Client: The target is the head-tail adaptor protein from Marivivens: MKAPVLNTPLTLQTRTRTPDDAGGYAEGWSDVATVWAAVDARASASGTSLRIMARNDVRPALHDRILSGGRTYTINAVADAQRGFLLCFAKEDT

The starting minibinder is: MGEPVKKTLTDRKTGETFTFSFQSDDPEFRKRIKDFKNVDSPDEAVSFFKNKIRPLIKPDDAGGFDRKVLGNPELVIQAIGNILLVLAEQD

The predicted pose of the binder on its target:
């Protein structure tokens, strides 16, 4: 097992809700940070899954979005991995 | 076999900690942990850890660990991440 090489830039996005003029909300995405990561991607019939190792200086939240290579992925797990690293899973949006 | 490696998990919501040890140089342990490359989701990570890794680790408090860690994807993935980084450091 080799040390993680954080060579893949990912755009971390969080959902925003802005009041509209009709008493509801407009939903969108706001960029939080560029996250440099080691990314393992695996394609399947249900879409691409990402397993992501990164530094923990910007911590993604559950249901945040990753933008990478023109594709979007929803984060479905985040955990500390020791020594200032974190490990995330994300699934490509359908 | 060398000395066991000991690691402590922390539940971010409660601050509660769970300590376990493992033999990082055990060939069977290293063989099993490599199969994490095939784990694509949090549910698969929980199943993988429970079925393949848990039998080869030794929690300080097995009852508490089994009740509070094995069904918690965040703690399971934390445990796997700790193991992976230990093995990467040793290689």
């Amino acid at each position: 097992m080799k040390a993680p090489v954080l060579n893949t830039p990912l755009t971390l996005q969080t959902r925003t809700r802005t009041p509209d003029d009709a008493g509801g909300y407009a939903e969108g995405w706001s960029d939080v940070a560029t996250v440099w990561a080691a990314v393992d991607a695996r394609a399947s019939a249900s879409g691409t899954s990402l397993r992501i190792m990164a530094r923990n200086d910007v911590r993604p939240a559950l249901h945040d979005r990753i933008l990478s290579g023109g594709r979007t992925y929803t984060i479905n797990a985040v955990a500390d991995a020791q020594r200032g690293f974190l490990l995330c899973f994300a699934k490509e949006d359908t | 076999m060398g000395e066991p490696v000991k690691k402590t998990l922390t539940d971010r919501k409660t601050g509660e900690t769970f300590t376990f040890s493992f033999q990082s140089d055990d060939p069977e342990f290293r063989k099993r942990i490599k199969d994490f490359k095939n784990v694509d989701s949090p549910d698969e990570a929980v199943s993988f850890f429970k079925n393949k890794i848990r039998p080869l680790i030794k929690p300080d408090d097995a009852g508490g660990f089994d009740r509070k860690v094995l069904g918690n994807p965040e703690l399971v993935i934390q445990a796997i991440g700790n193991i992976l980084l230990v093995l990467a450091e040793q290689d």

Consultant: None of these binders has been made or assayed, so every structure and outcome here is a prediction.

Client: Would the T10I variant outcompete the starting design for the target?

Consultant: No, it is predicted to lose. Neither threonine nor isoleucine at this spot in the binder's first strand makes steady target contact. Elsewhere, binder Lys7 stops packing against target Gln82, and the backbone of binder Asn38 loses its hydrogen bond to target Arg42, so the effect may be indirect. The starting design remains the incumbent.

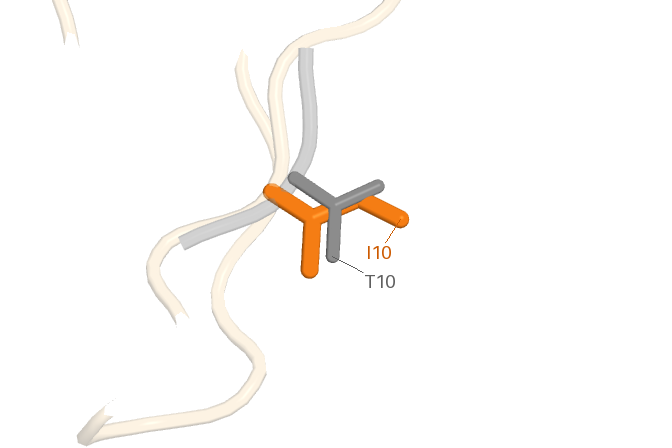
T10I, with the old side chain gray and the new one orange; target residues, blue in the close-ups, are too distant to be drawn here. Throughout, dashed lines are the polar contacts of just the one model drawn; the description keeps to bonds found in a majority of the models.

Client: True or false: with L85W+A88E, the binder no longer binds as well as the incumbent.

Consultant: False; it is predicted to bind better. In the binder's fourth helix, Leu85 lies against target Pro4, Ala81, Gln82 and Phe85. Tryptophan spreads across target Met1, Lys2, Ala3, Gln82, Arg83 and Phe85, and hydrogen-bonds to the target's Ala81 backbone. Its broad ring and NH group seem suited to this partly polar patch. Binder Glu88 touches target Met1 and Lys2, as alanine does. This step cannot divide the credit, and both substitutions carry forward.

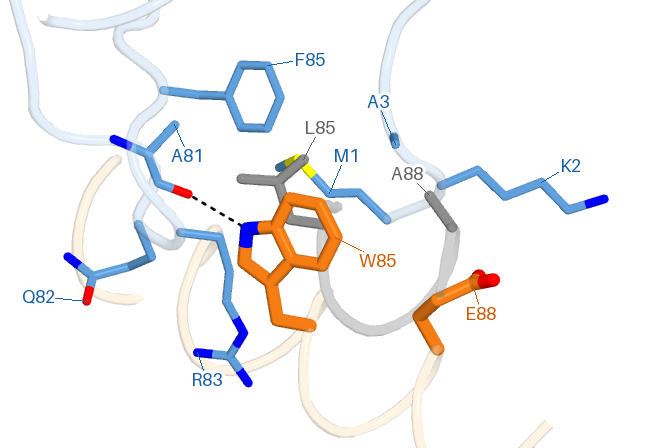
L85W+A88E with target Met1, Lys2, Ala3, Ala81, Gln82, Arg83 and Phe85.

Client: Tell me plainly whether I33M helps or harms binding.

Consultant: It harms predicted binding greatly, and the incumbent stays. Position 33, in the binder's first helix, has no lasting target contact with either side chain. Binder Phe36 and Val39 even gain packing against target Phe89, so the contacts do not explain the loss.

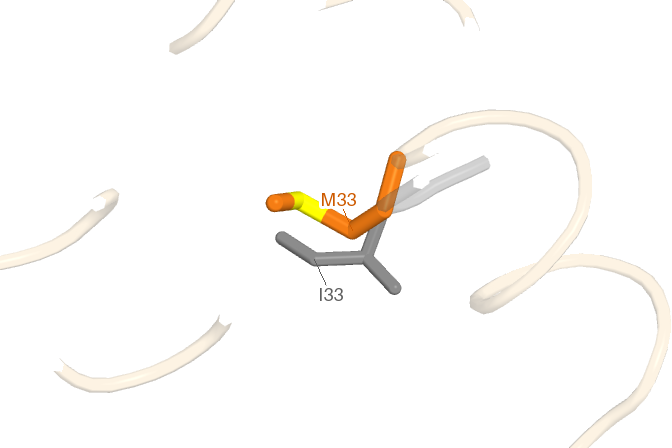
I33M, with no target residue near enough to draw.

Client: What happens to affinity when R12K is introduced?

Consultant: Predicted affinity falls sharply, so Arg12 stays. This binder loop residue rests against target Arg59 despite their like charges, while the lysine variant cannot be placed reliably on the target. Arginines can stack their flat guanidinium groups, so shape may matter here beyond charge.

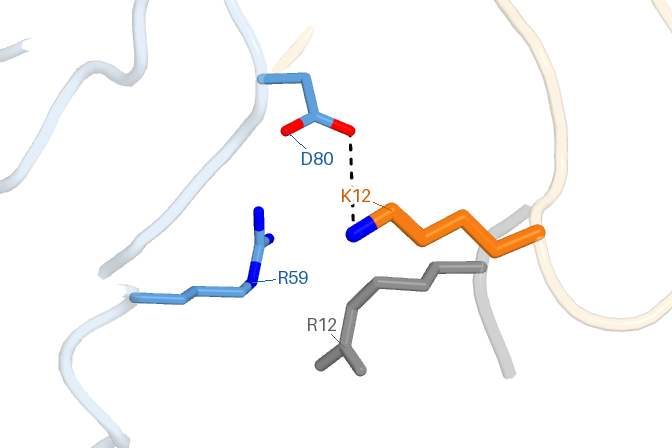
R12K with target Arg59 and Asp80.

Client: Is the L84V variant a stronger binder?

Consultant: No, it is predicted to be far weaker and is dropped. Binder Leu84, in the fourth helix, nestles against target Met1, and their backbones share a hydrogen bond. With valine, no dependable binding arrangement emerges. Being shorter and branched near the backbone, valine may reach Met1 poorly or support the helix less well.

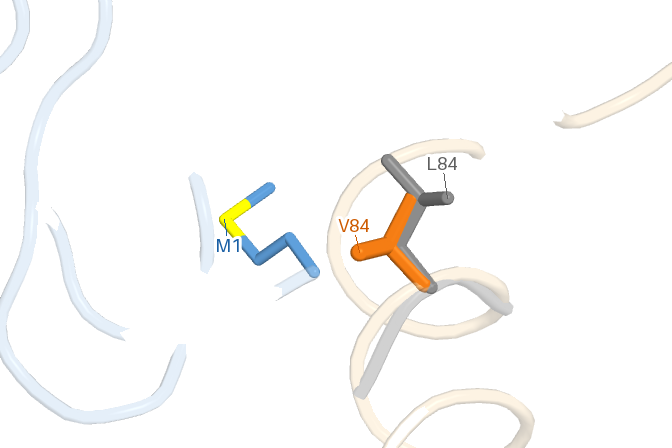
L84V laid onto the earlier design's pose, beside target Met1.

Client: Characterise the effect of D40T+W85E on binding.

Consultant: Very unfavourable: modelled binding suffers badly, and neither substitution is kept. Binder Asp40, in a loop, forms a salt bridge with target Arg42; threonine touches and hydrogen-bonds to it but offers no charge. Binder Glu85 replaces the tryptophan's broad packing with a hydrogen bond to the target's Arg83 backbone. Either loss could be responsible.

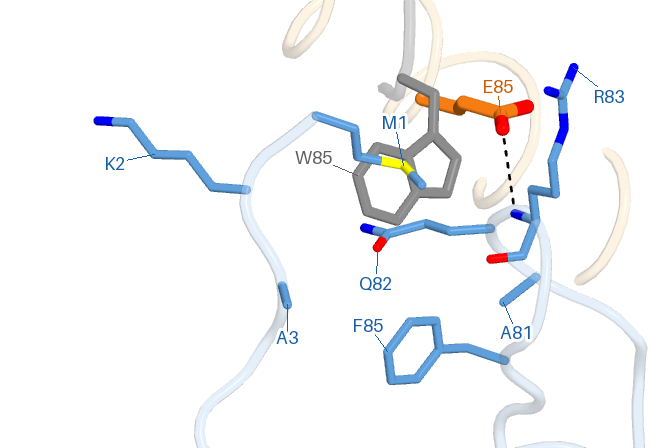
W85E with target Met1, Lys2, Ala3, Ala81, Gln82, Arg83 and Phe85.

Client: Would the G81A variant outcompete the incumbent?

Consultant: Yes, the prediction is that it would, and it becomes the incumbent. Binder Gly81, in the fourth helix, only grazes target Met1, Ala81 and Gln82. Alanine sets a methyl group against the target's own Ala81, although binder Glu74 loses contact with target Ala79. The methyl probably fills a gap and may also steady the helix.

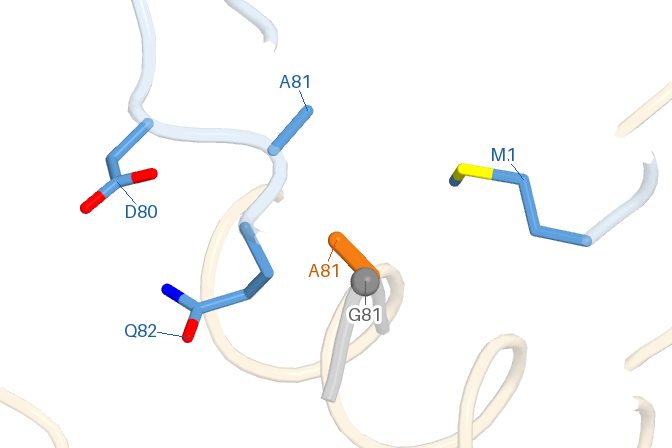
G81A with target Met1, Asp80, Ala81 and Gln82.

Client: True or false: with D40P, the binder no longer binds as well as the incumbent.

Consultant: True, it is expected to bind far less well, so Asp40 stays. The binder's aspartate pairs with target Arg42, whereas the proline variant has no trustworthy placement. Proline removes the charge and restricts the loop's backbone, and either might matter.

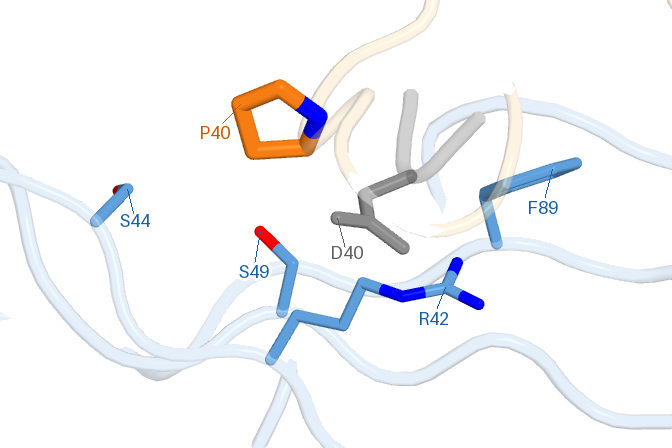
D40P with target Arg42, Ser44, Ser49 and Phe89.

Client: Plainly, does D40E help or harm?

Consultant: It harms computed binding severely and is discarded. Glutamate keeps the charge that binder Asp40 presents to target Arg42, yet the complex becomes too uncertain to read contacts from. Charge alone therefore seems insufficient; aspartate's shorter reach may suit the salt bridge or the loop's shape.

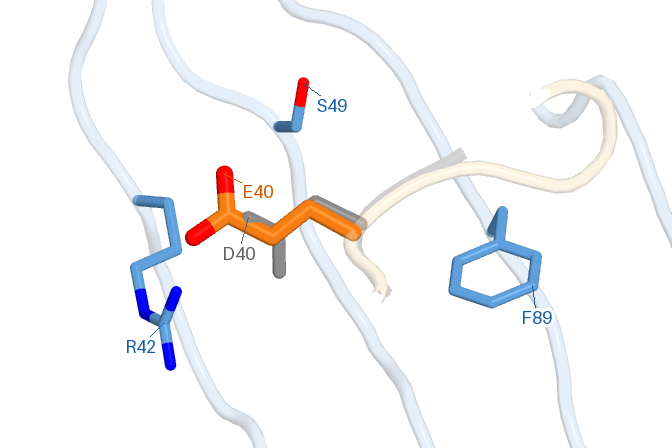
D40E laid onto the earlier design's pose, with target Arg42, Ser49 and Phe89.

Client: What happens to affinity with F36L+E88D?

Consultant: Predicted affinity falls steeply, and the incumbent stands. Binder Phe36, in the first helix, lies against target Arg51 and Leu87, with its backbone hydrogen-bonded to Arg51; binder Glu88 reaches target Met1 and Lys2. Neither smaller replacement keeps steady contact, and a new salt bridge from binder Arg12 to target Asp80 does not compensate. Both may lack reach, but the blame cannot be separated.

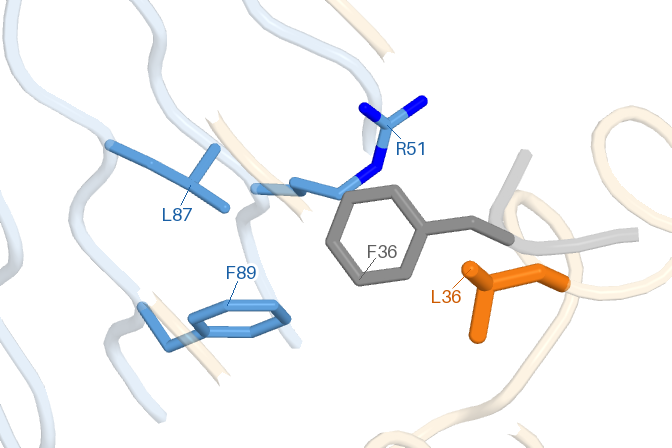
F36L with target Arg51, Leu87 and Phe89.

Client: Is the I77G variant a stronger binder?

Consultant: No, it is modelled as much weaker, so Ile77 stays. From the binder's fourth helix, it covers target Ala79, Leu87 and Phe89, a hydrophobic patch on the strands. The glycine variant finds no convincing fit, probably because it leaves that patch bare and loosens the helix.

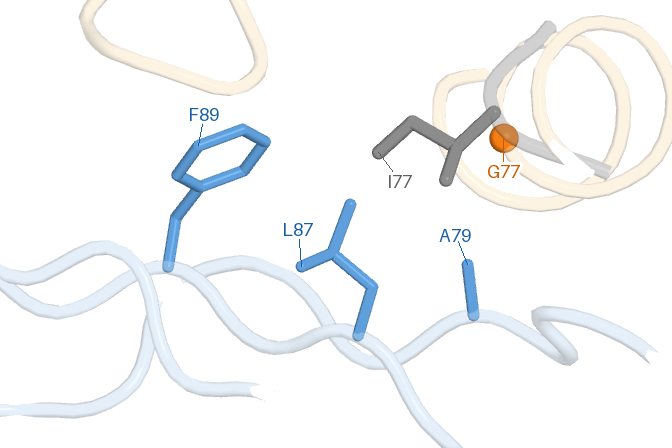
I77G laid onto the earlier design's pose, with target Ala79, Leu87 and Phe89.

Client: Characterise the effect of A81M on binding.

Consultant: Favourable: predicted binding improves, making this the incumbent. The binder's alanine touches only target Ala81, while methionine keeps that contact and also reaches target Met1. A long, flexible, nonpolar side chain seems able to link the target's strand with its amino terminus.

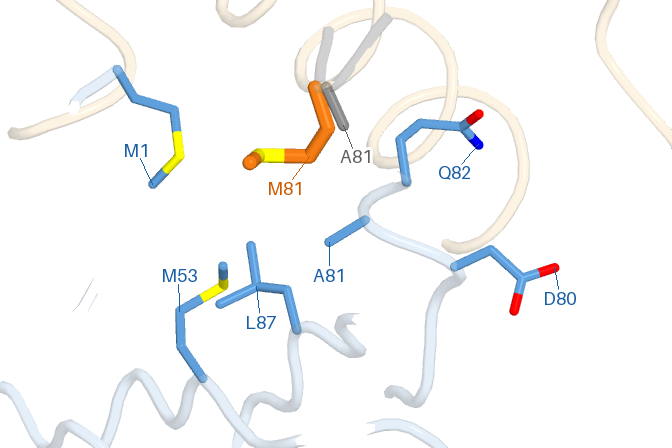
A81M with target Met1, Met53, Asp80, Ala81, Gln82 and Leu87.

Client: Would N38D+M81L outcompete the incumbent?

Consultant: No, it is expected to lose, and neither substitution is kept. Binder Leu81 retains target Ala81 but trades target Met1 for Leu87, while binder Trp85 loses target Phe85. Binder position 38, in the first helix, only brushes the target before and after. Losing the link to Met1 is a plausible cause, though the added charge could also contribute.

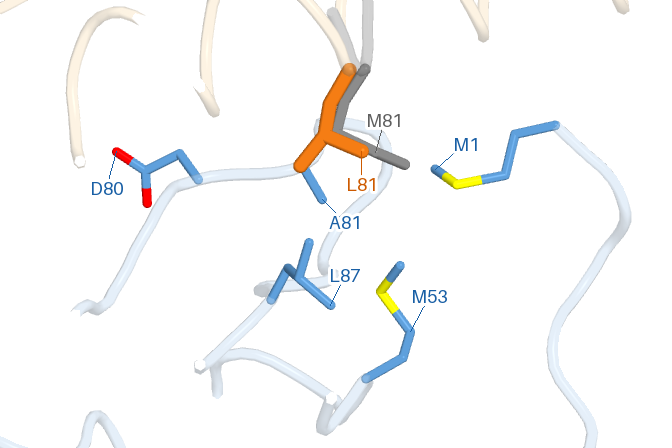
M81L with target Met1, Met53, Asp80, Ala81 and Leu87.

Client: True or false: with W85L, the binder no longer binds as well as the incumbent.

Consultant: True, predicted binding is far poorer, so Trp85 stays. Leucine keeps only target Met1, giving up Gln82, Arg83, Phe85 and the hydrogen bond to the target's Ala81 backbone. Binder Leu84 also loses its backbone bond to target Met1. This reversal isolates the tryptophan and suggests that its ring anchors this end of the helix.

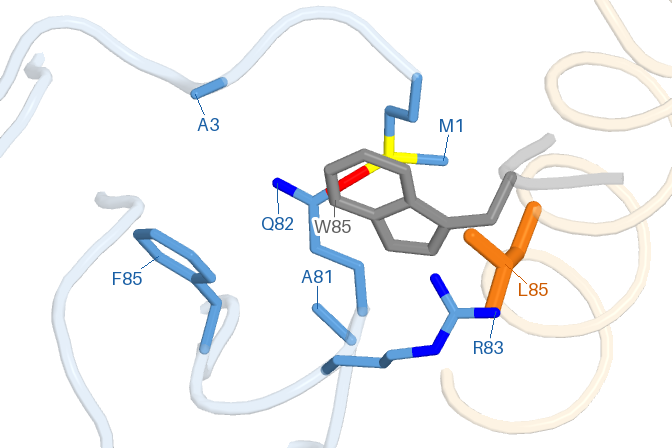
W85L with target Met1, Ala3, Ala81, Gln82, Arg83 and Phe85.

Client: Tell me plainly whether N82T helps or harms.

Consultant: Neither, really, in the prediction, so the incumbent is unchanged. Binder Asn82, in the fourth helix, leans against target Gln82, which threonine scarcely reaches. That contact apparently contributes little.

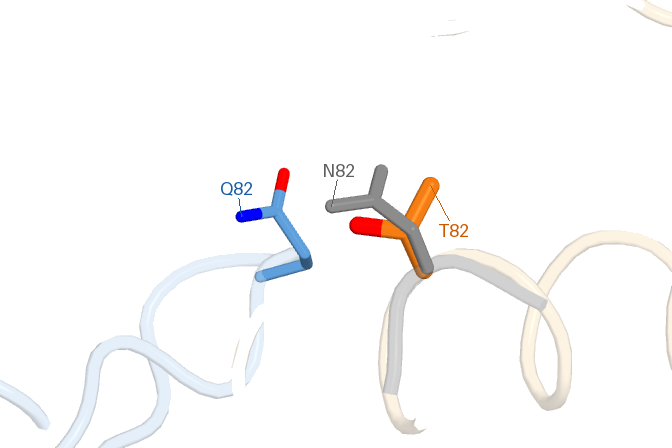
N82T beside target Gln82.

Client: What happens to affinity when F36K+L84F is introduced?

Consultant: Computed affinity falls a long way, and the pair is dropped. Binder Phe84 preserves leucine's packing and backbone bond with target Met1. Binder Lys36, however, loses phenylalanine's hold on target Arg51 and Leu87. A positive charge should suit the neighbourhood of Arg51 poorly, making F36K the likelier cause, though it is not isolated.

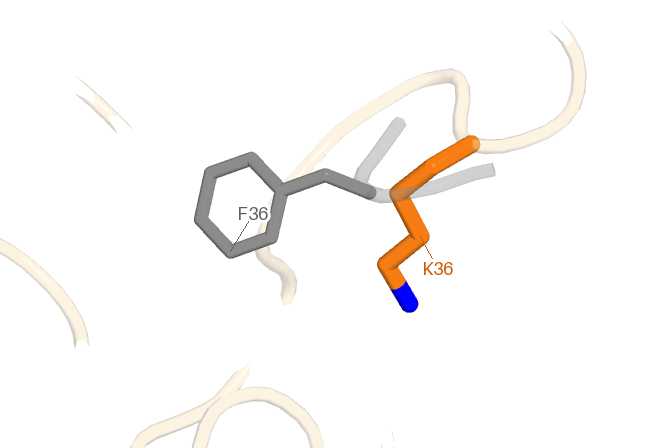
F36K, with the old binder laid onto the new pose and no target residue close enough to draw.

Client: Is R12D+S41Y a stronger binder?

Consultant: No, it is predicted to be far weaker and is set aside. Binder Arg12 contacts target Arg59, and binder Ser41, also in a loop, skims target Phe89; the variant has no reliable placement. Aspartate might be expected to attract Arg59, but it cannot stack as arginine does, and bulky tyrosine might crowd its loop. The cause remains open.

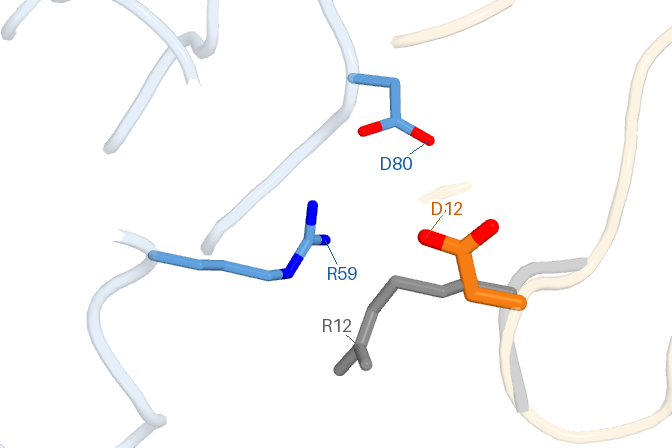
R12D laid onto the earlier design's pose, with target Arg59 and Asp80.

Client: Characterise the effect of E74A on binding.

Consultant: Neutral: predicted binding is about the same, and the incumbent keeps Glu74. This residue in the binder's fourth helix touches target Val78, while alanine touches target Ala79 instead. Neither the charge nor the length seems necessary here.

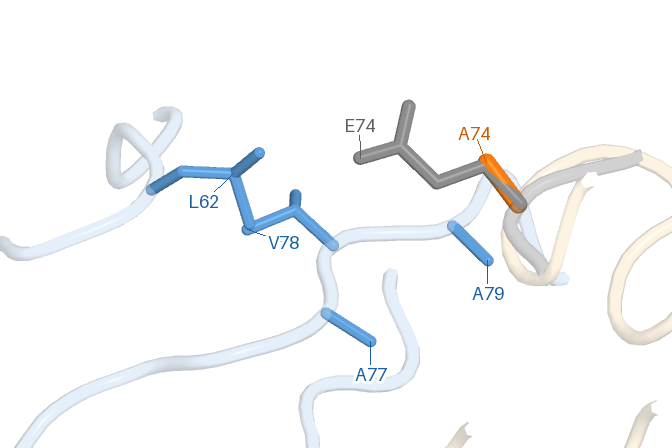
E74A with target Leu62, Ala77, Val78 and Ala79.

Client: Which design comes out best overall?

Consultant: The one carrying G81M+L85W+A88E, which is predicted to bind far better than the start, with a confidently modelled interface: MGEPVKKTLTDRKTGETFTFSFQSDDPEFRKRIKDFKNVDSPDEAVSFFKNKIRPLIKPDDAGGFDRKVLGNPELVIQAIMNILWVLEEQD

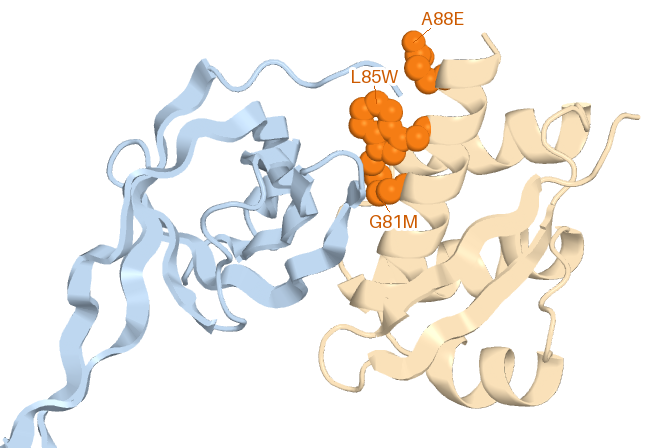
The final complex, with the target pale blue, the binder pale orange and the side chains that differ from the start as orange spheres.

Client: What does this target want from a binder?

Consultant: The predictions favour a hydrophobic face on the binder's fourth helix. Ile77 covers target Ala79, Leu87 and Phe89; flexible Met81 spans target Ala81 and Met1; and Leu84 holds target Met1. Trp85 supplies a large ring against target Met1, Gln82, Arg83 and Phe85, plus a hydrogen bond to the target's backbone.

Elsewhere on the binder, they favour short, acidic Asp40 at target Arg42, Arg12 beside target Arg59, and probably aromatic Phe36 at target Arg51 and Leu87, although position 36 changes only in pairs. Binder positions 74 and 82 tolerate the smaller residues tried, and Glu88's own contribution is unresolved.

They argue against shrinking binder positions 77, 84 or 85, and against assuming that a similar residue is safe: R12K and D40E preserve charge yet fare badly. They also favour leaving binder Thr10 and Ile33 alone, even though neither makes steady contact with the target.